# Antibody Fv substitutions against a pentatricopeptide repeat protein

The surface covered by this antibody Fv was a stretch of helix and the loop that follows it on a pentatricopeptide repeat-containing protein from a flowering plant (Mesangiospermae). Lysine and glutamate side chains on the helix gave way to nonpolar ones near its end, and the loop presented prolines and a phenylalanine.

Target sequence: MELQGFKPDRVAFIAVLTACRHGGLVREGMELFGQMKKSYGVDPEIDHYHCMVDLLARCGHHKEAEKMIAIMPFPPNALIWRSFLEGCRRHKTTEYQALGLTQLTNN

Starting Fv: VH: QVQLVQSGGGVVQPGRSLKLSCLASGYTVEIYYMNWVKQRPGRGLEWIGRIDMDDGDTHYNQDFKDRFTISRDKSKNTLYLQMNSLRPEDTAVYYCARMLNAALIDWGQGTLVTVSS VL: DIQMTQSPSTLSASVGDRVTITCKASENINYRLSWYQQKPGKAPKLLIYGISTLQTGVPSRFSGSGSGTDFTLTISSLQPDDFATYYCGQMSSSSGTFGQGTKVEVK

The predicted pose of the binder on its target:
């Protein structure tokens, strides 16, 4: 979606990323997230990161979800780790399940 | 077990170049930013820059951007610091470090670089 | 260009003392504040990230507090192992700055 003549804010991005999450639109979500700072000057916040982690984990992109958790500039909260773990359980990705459980039990 | 093993230091003359290495193991290297940090003898810590080990994207402290280049070899899980036109004030211990959640969670052992005639 | 101003530069203390070190950022750094410990001849070690979250294995006598631009590291009861130099730092994907350091010495 091109936002010509329009400067999206934090709320607009959460709405678009939420739509990507509901639609399983991994490529589109990753592209939009990457453009937030570079193209629109909007710093991603914890809710934007959570949407991306949930999208990636639900769609089986566990390495990308783990990277999203690692690069966020703040401590991940329990909701983020639970979304990651639920995605791992759904896809039976044992190595990432252990990571998620360790992080939840340490917090 | 996370390990960051550094190499490539030594004594060099002013105006010369040196390339430092940092070999990473014990984690999925490609998902983390890796960093270089300088510490002059008896002085504090100074961030040089970081690299995304996945795509090679870099950002630098402005003070180092002209003479220092950070690179990586993804297949070897190795981070590099290319230092050019070395000066006596570049004499320092250089650390590589892994970034997690805006913090440097793991550090290499440090590599001493001495620039003297 | 974010400056981190740390005080005091040197602090003399005895075992059992409560030690407080302060760090001031030149602008709001949100949660991007971390504390490091360094002993002579060794690499720095992460103590605290996200202002107040203790890294795994760090003793509970260490605590972090603050918000926005003003931050504090506290050691509630100094132990012999705690004589070291301490650094605050702010880190992101596009910047990084450390305070000048605080050397905690035997009184």
């Amino acid at each position: 979606m091109e936002l010509q003549g329009f400067k999206p804010d934090r709320v607009a991005f959460i709405a678009v990323l939420t739509a990507c999450r509901h639609g399983g639109l991994v490529r589109e979500g990753m592209e939009l997230f990457g453009q937030m700072k570079k193209s629109y000057g909007v710093d991603p916040e914890i809710d934007h990161y959570h949407c991306m982690v949930d999208l990636l984990a639900r769609c089986g992109h566990h390495k990308e979800a783990e990277k999203m958790i690692a690069i966020m500039p703040f401590p991940p909260n329990a909701l983020i780790w639970r979304s990651f773990l639920e995605g791992c359980r759904r896809h039976k990705t044992t190595e990432y399940q252990a990571l998620g459980l360790t992080q939840l039990t340490n917090n | 077990q996370v390990q960051l093993v550094q190499s490539g230091g030594g004594v060099v003359q002013p105006g010369r170049s040196l390339k430092l290495s940092c070999l990473a193991s014990g984690y999925t290297v490609e998902i983390y930013y890796m960093n270089w940090v300088k510490q002059r003898p008896g002085r504090g810590l100074e961030w040089i820059g970081r690299i995304d080990m996945d795509d090679g994207d870099t950002h630098y402290n402005q003070d180092f951007k002209d003479r220092f280049t950070i690179s990586r070899d993804k297949s070897k899980n190795t981070l590099y610091l290319q230092m050019n036109s070395l000066r006596p004030e570049d004499t320092a211990v250089y650390y590589c470090a892994r970034m997690l959640n805006a913090a440097l969670i793991d550090w290499g052992q440090g590599t001493l670089v001495t620039v003297s005639s | 260009d974010i400056q981190m101003t740390q005080s005091p530069s040197t602090l003399s203390a005895s075992v059992g003392d409560r030690v407080t070190i302060t760090c001031k950022a030149s602008e709001n750094i949100n949660y991007r504040l971390s504390w490091y410990q360094q002993k002579p001849g060794k690499a720095p070690k992460l103590l605290i990230y996200g202002i107040s979250t203790l890294q795994t294995g760090v003793p509970s006598r260490f605590s972090g507090s603050g918000s926005g631009t003003d931050f504090t590291l506290t050691i509630s009861s100094l132990q012999p192992d705690d004589f070291a130099t301490y650094y605050c730092g702010q880190m992101s994907s596009s910047s990084g700055t450390f305070g000048q350091g605080t050397k905690v010495e035997v009184k």

All structures and outcomes here were computed, and no affinity was measured. HC and LC mark the binder's heavy and light chains, each numbered sequentially rather than by an antibody scheme. Each step applied a script-chosen substitution to the baseline, the best design up to that point.

## Step 1: HC leucine 100 to glycine

HC Leu100, in CDR-H3, rested against target Ala70 near the end of the helix. Changing it to glycine reduced predicted binding, and the starting design remained the baseline.

The variant could not be placed reliably on the target. Glycine removes the side chain and frees the backbone, so the loop may have lost both packing and shape.

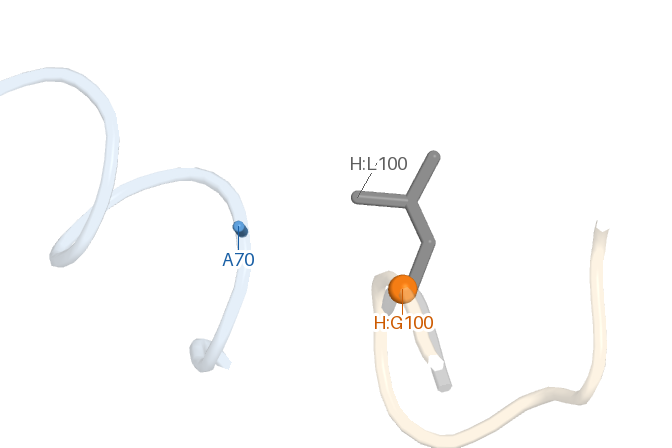
HC leucine 100 to glycine, with the old side chain in gray, the new residue in orange and target Ala70 in blue. In every panel, a dashed line is a polar contact in that particular model; the discussion ignores those that don't recur across predictions.

## Step 2: HC aspartate 54 to tryptophan

In CDR-H2, HC Asp54 formed a salt bridge with target Lys67. Tryptophan in its place gave a predicted gain and entered the baseline.

The indole lay against target Lys63 and Glu64. A broad ring can cover the nonpolar stems of charged side chains, which probably outweighed the lost salt bridge, especially as Lys67 had another partner in HC Asp52.

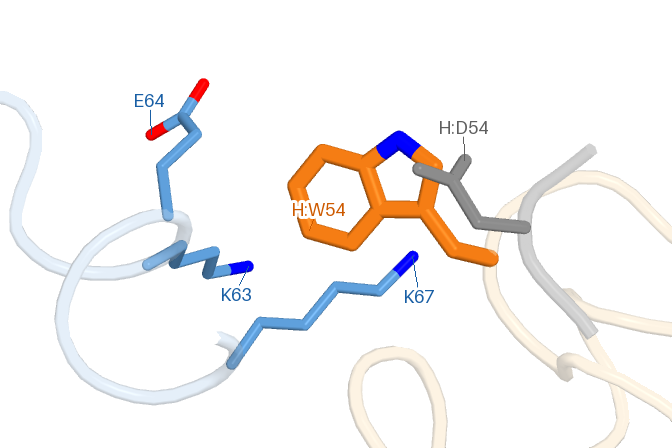
HC aspartate 54 to tryptophan, beside target Lys63, Glu64 and Lys67.

## Step 3: HC glutamate 30 to aspartate

HC Glu30, in CDR-H1, lay along target Lys63 and paired with its charge. When it was shortened to aspartate, predicted affinity fell sharply, so glutamate stayed.

No dependable model of the complex emerged. Because the charge was preserved, the loss suggested that the reach or geometry of glutamate mattered.

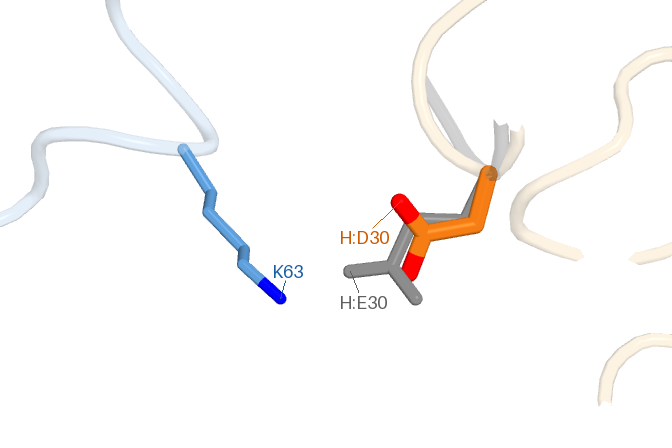
HC glutamate 30 to aspartate near target Lys63, with the variant superimposed on the earlier design's pose.

## Step 4: LC tyrosine 31 to asparagine

LC Tyr31, in CDR-L1, contacted Phe74 in the target loop. The substitution to asparagine brought a large predicted loss and was discarded.

The variant's placement was too uncertain for its contacts to be read. A small polar amide would plausibly make a poor replacement for an aromatic ring against phenylalanine.

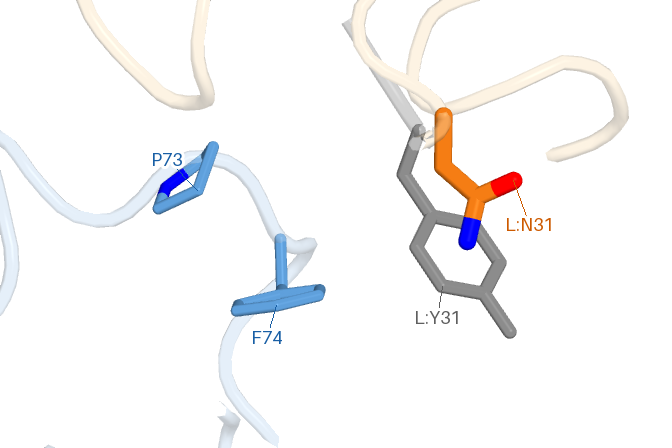
LC tyrosine 31 to asparagine, overlaid on the earlier design's pose, with target Pro73 and Phe74.

## Step 5: HC isoleucine 31 to valine

In the baseline, HC Ile31 of CDR-H1 touched target Glu66 and Lys67. Predicted binding was stronger with valine, which was carried forward alongside HC Trp54.

HC Val31 kept those neighbors and also met target Lys63, while HC Thr28 gained a hydrogen bond to target Glu66. Trimming a carbon while keeping the branched shape may have let CDR-H1 settle more closely onto the helix.

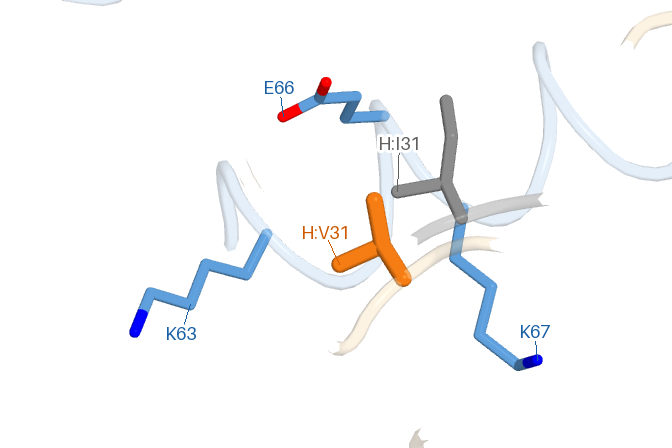
HC isoleucine 31 to valine, with target Lys63, Glu66 and Lys67.

## Step 6: HC asparagine 101 to isoleucine

HC Asn101, in CDR-H3, sat where the target helix runs into the loop. It hydrogen-bonded to the backbone of target Ile69 and Met72, joined its own backbone to that of Ala70 by another hydrogen bond, and touched Phe74 and Pro76. Isoleucine was predicted to weaken binding greatly and was not kept.

Of these contacts, HC Ile101 retained only Pro76, and a new hydrogen bond from HC Thr28 to target Glu95 did not compensate. Helix ends expose backbone groups that an amide can satisfy, and isoleucine apparently gave up those bonds with little in return.

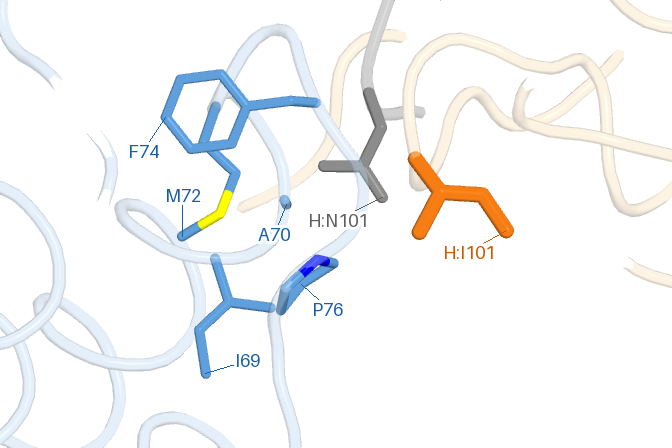
HC asparagine 101 to isoleucine, among target Ile69, Ala70, Met72, Phe74 and Pro76.

## Step 7: HC asparagine 101 to leucine

The same HC Asn101, bonded to the target backbone at the helix end, was changed to leucine. Predicted binding was much weaker, and the baseline stood.

HC Leu101 preserved the main-chain bond to target Ala70 and the contact with Pro76, but lost the bonds to Ile69 and Met72 and the contact with Phe74. The Ala70 bond therefore seemed insufficient without more help from the side chain.

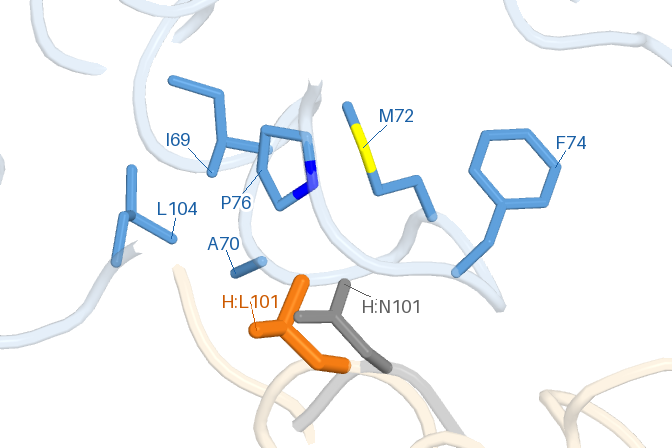
HC asparagine 101 to leucine, with target Ile69, Ala70, Met72, Phe74, Pro76 and Leu104.

## Step 8: HC asparagine 101 to valine

Valine was tried in place of HC Asn101, which bridged the target's helix end and loop. The result was a large predicted loss, so asparagine remained.

The modelling settled on no trustworthy arrangement. Valine has no amide and little reach, so it probably could supply neither the side-chain hydrogen bonds nor enough packing to replace them.

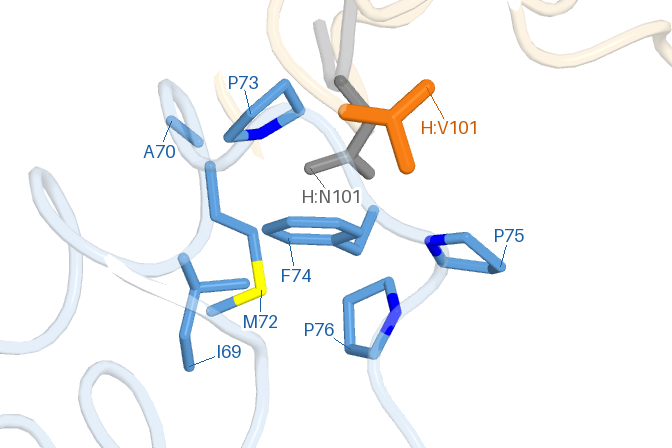
HC asparagine 101 to valine, with target Ile69, Ala70 and Met72 through Pro76.

## Step 9: LC arginine 32 to leucine

LC Arg32, in CDR-L1, leaned on target Pro73. With leucine there, predicted affinity fell steeply, and arginine was retained.

Leucine still touched Pro73, but the Fv shifted on the target. The local contact did not explain the loss, though arginine may have helped to set the binder's orientation.

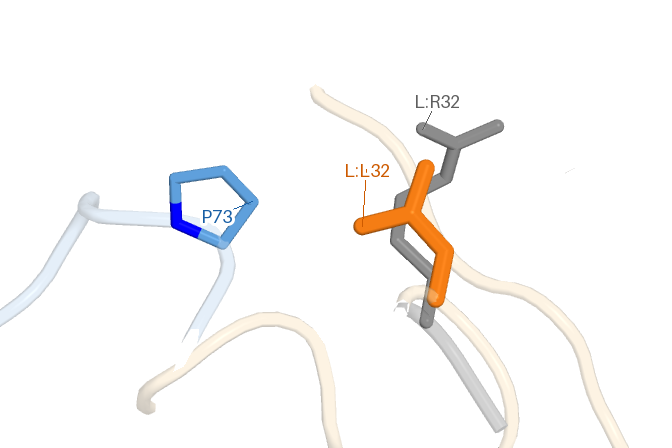
LC arginine 32 to leucine, next to target Pro73.

## Step 10: HC threonine 28 to arginine

HC Thr28, in CDR-H1, touched target Lys63 and hydrogen-bonded to Glu66. Substituting arginine left predicted binding essentially unchanged, and the baseline kept threonine.

HC Arg28 formed salt bridges with target Glu66 and Glu95, and both contacted and hydrogen-bonded to Tyr96. It also lay against target Lys63, bringing like charges together, while HC Glu30 lost its packing against that lysine. The benefits and costs may have cancelled.

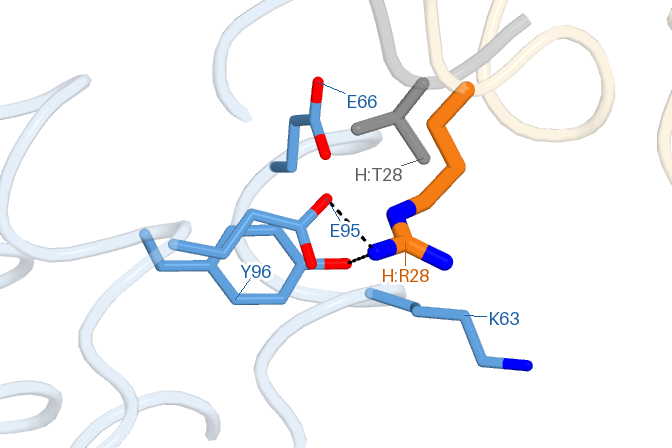
HC threonine 28 to arginine, with target Lys63, Glu66, Glu95 and Tyr96.

## Step 11: HC tryptophan 54 to valine

HC Trp54 by now covered target Lys63, Glu64 and Lys67. Replacing it with valine greatly reduced predicted binding, so tryptophan stayed.

Valine only grazed Lys63, and the Fv moved. HC Thr28 and Glu30 lost their packing against target Lys63 and HC Thr28 lost its bond to Glu66, although LC Thr53 picked up target Pro75. The large ring appeared to steady neighboring contacts in a way that a small nonpolar group could not.

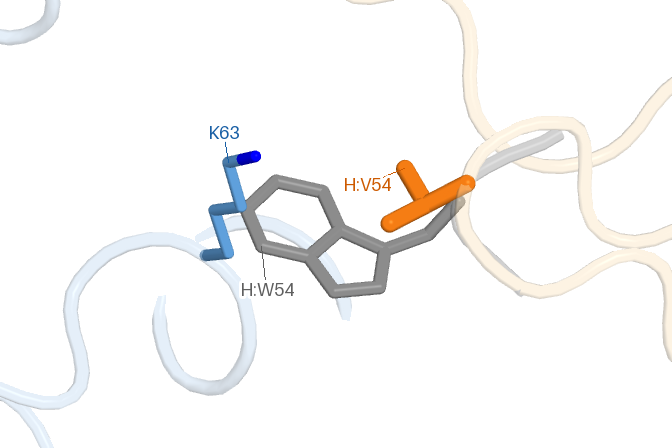
HC tryptophan 54 to valine near target Lys63, with the old binder superimposed on the new pose.

## Step 12: HC tyrosine 32 to phenylalanine

HC Tyr32, in CDR-H1, hydrogen-bonded to target Glu66 and rested on Ala70. Phenylalanine was predicted to weaken binding severely and was set aside.

The variant's position on the target was unresolved. Since only the hydroxyl had been removed, its bond to Glu66 was the likeliest missing ingredient.

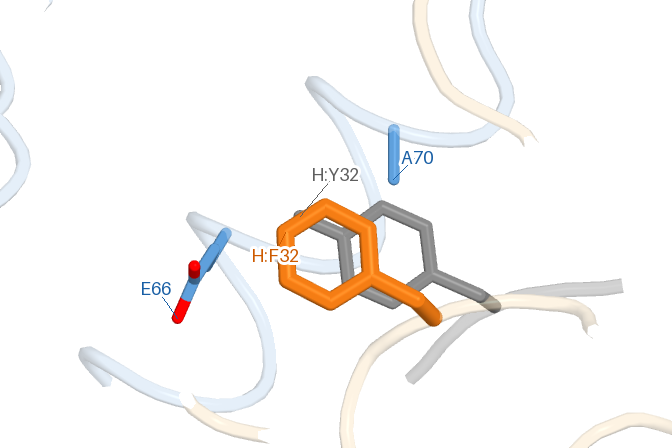
HC tyrosine 32 to phenylalanine, beside target Glu66 and Ala70.

## Step 13: HC asparagine 101 to phenylalanine

HC Asn101, with its bonds to the backbone of target Ile69, Ala70 and Met72, was exchanged for phenylalanine. Predicted affinity held about level, and asparagine remained in the baseline.

HC Phe101 made none of those hydrogen bonds but nestled against target Ile69, Phe74, Pro75 and Pro76. Broad aromatic packing seemed to repay the lost polar contacts, which isoleucine, leucine and valine had not managed.

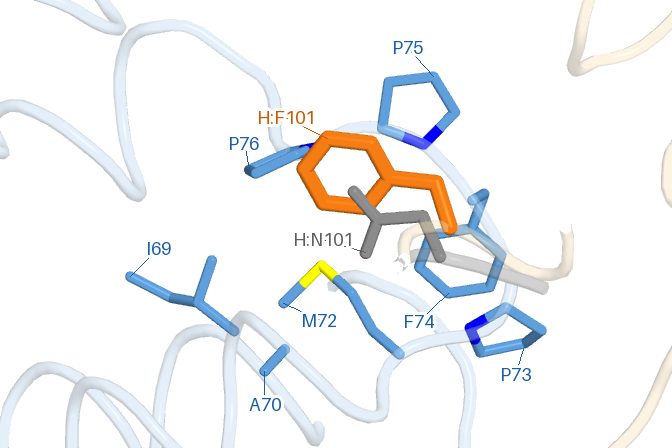
HC asparagine 101 to phenylalanine, with target Ile69, Ala70 and Met72 through Pro76.

## Step 14: HC leucine 100 to isoleucine

HC Leu100, still against target Ala70, was changed to its isomer isoleucine. Predicted affinity rose, and the substitution joined the baseline.

HC Ile100 made only glancing contact with Ala70, so direct packing did not account for the gain. Branching close to the backbone may have steadied CDR-H3, which would also fit the loss with flexible glycine.

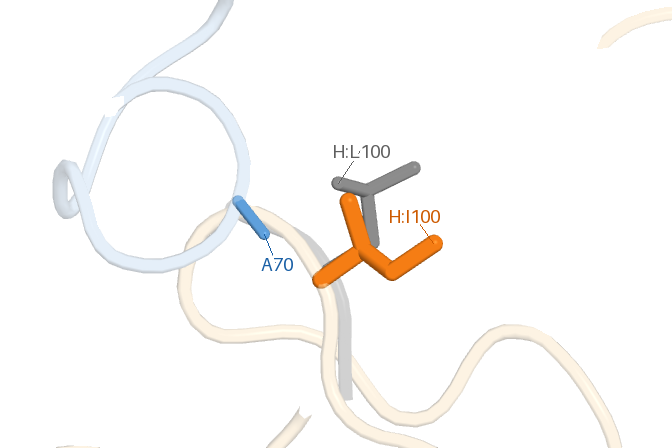
HC leucine 100 to isoleucine, next to target Ala70.

## Step 15: HC glutamate 30 to threonine

HC Glu30, which lay against target Lys63 in a salt bridge, was replaced by threonine. This produced a predicted loss, and glutamate was kept.

Threonine had no consistent contact with the target, and the bond from HC Thr28 to target Glu66 disappeared. Together with the aspartate result, this suggested that the position called for an acid long enough to reach Lys63.

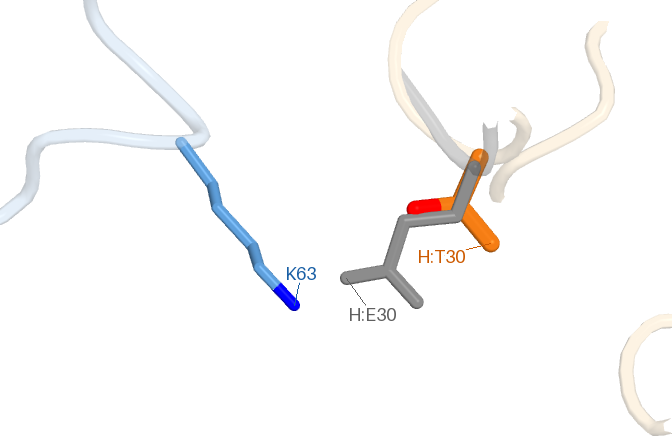
HC glutamate 30 to threonine, with target Lys63.

## The design with HC Val31, Trp54 and Ile100

The best design combined three HC substitutions: aspartate 54 to tryptophan, isoleucine 31 to valine and leucine 100 to isoleucine. Its predicted binding was far stronger than that of the starting Fv, and its interface was modelled with moderate confidence.

Final Fv: VH: QVQLVQSGGGVVQPGRSLKLSCLASGYTVEVYYMNWVKQRPGRGLEWIGRIDMWDGDTHYNQDFKDRFTISRDKSKNTLYLQMNSLRPEDTAVYYCARMINAALIDWGQGTLVTVSS VL: DIQMTQSPSTLSASVGDRVTITCKASENINYRLSWYQQKPGKAPKLLIYGISTLQTGVPSRFSGSGSGTDFTLTISSLQPDDFATYYCGQMSSSSGTFGQGTKVEVK

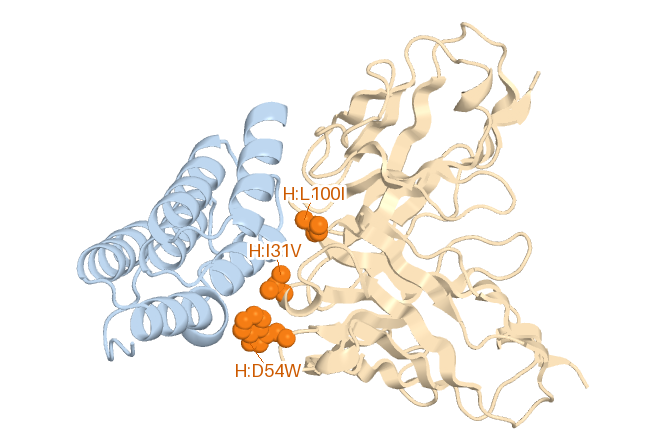
The whole final complex, with the target in pale blue, the binder in pale orange and the side chains that differ from the start as orange spheres.

## What the predictions favored on this target

Along target Lys63 to Lys67, the predictions favored close packing combined with well-placed polar groups. That meant a large aromatic at HC 54, a compact valine at HC 31, glutamate at HC 30 reaching Lys63, and a tyrosine hydroxyl at HC 32 for Glu66. Threonine sufficed at HC 28, where arginine's extra salt bridges brought no predicted gain.

At the helix end and loop, they favored isoleucine at HC 100 and, at HC 101, either asparagine to bond with the target backbone or phenylalanine to cover the loop. LC Tyr31 suited target Phe74, and LC Arg32 suited Pro73. Other contacts, including HC Asp52 with target Lys67 and HC Tyr33 with target Ile71, went untested.

The predictions argued against shortening HC Glu30, removing the hydroxyl of HC Tyr32, trading the rings at HC 54 or LC 31 for small side chains, and placing glycine at HC 100 or branched aliphatic residues at HC 101 or LC 32.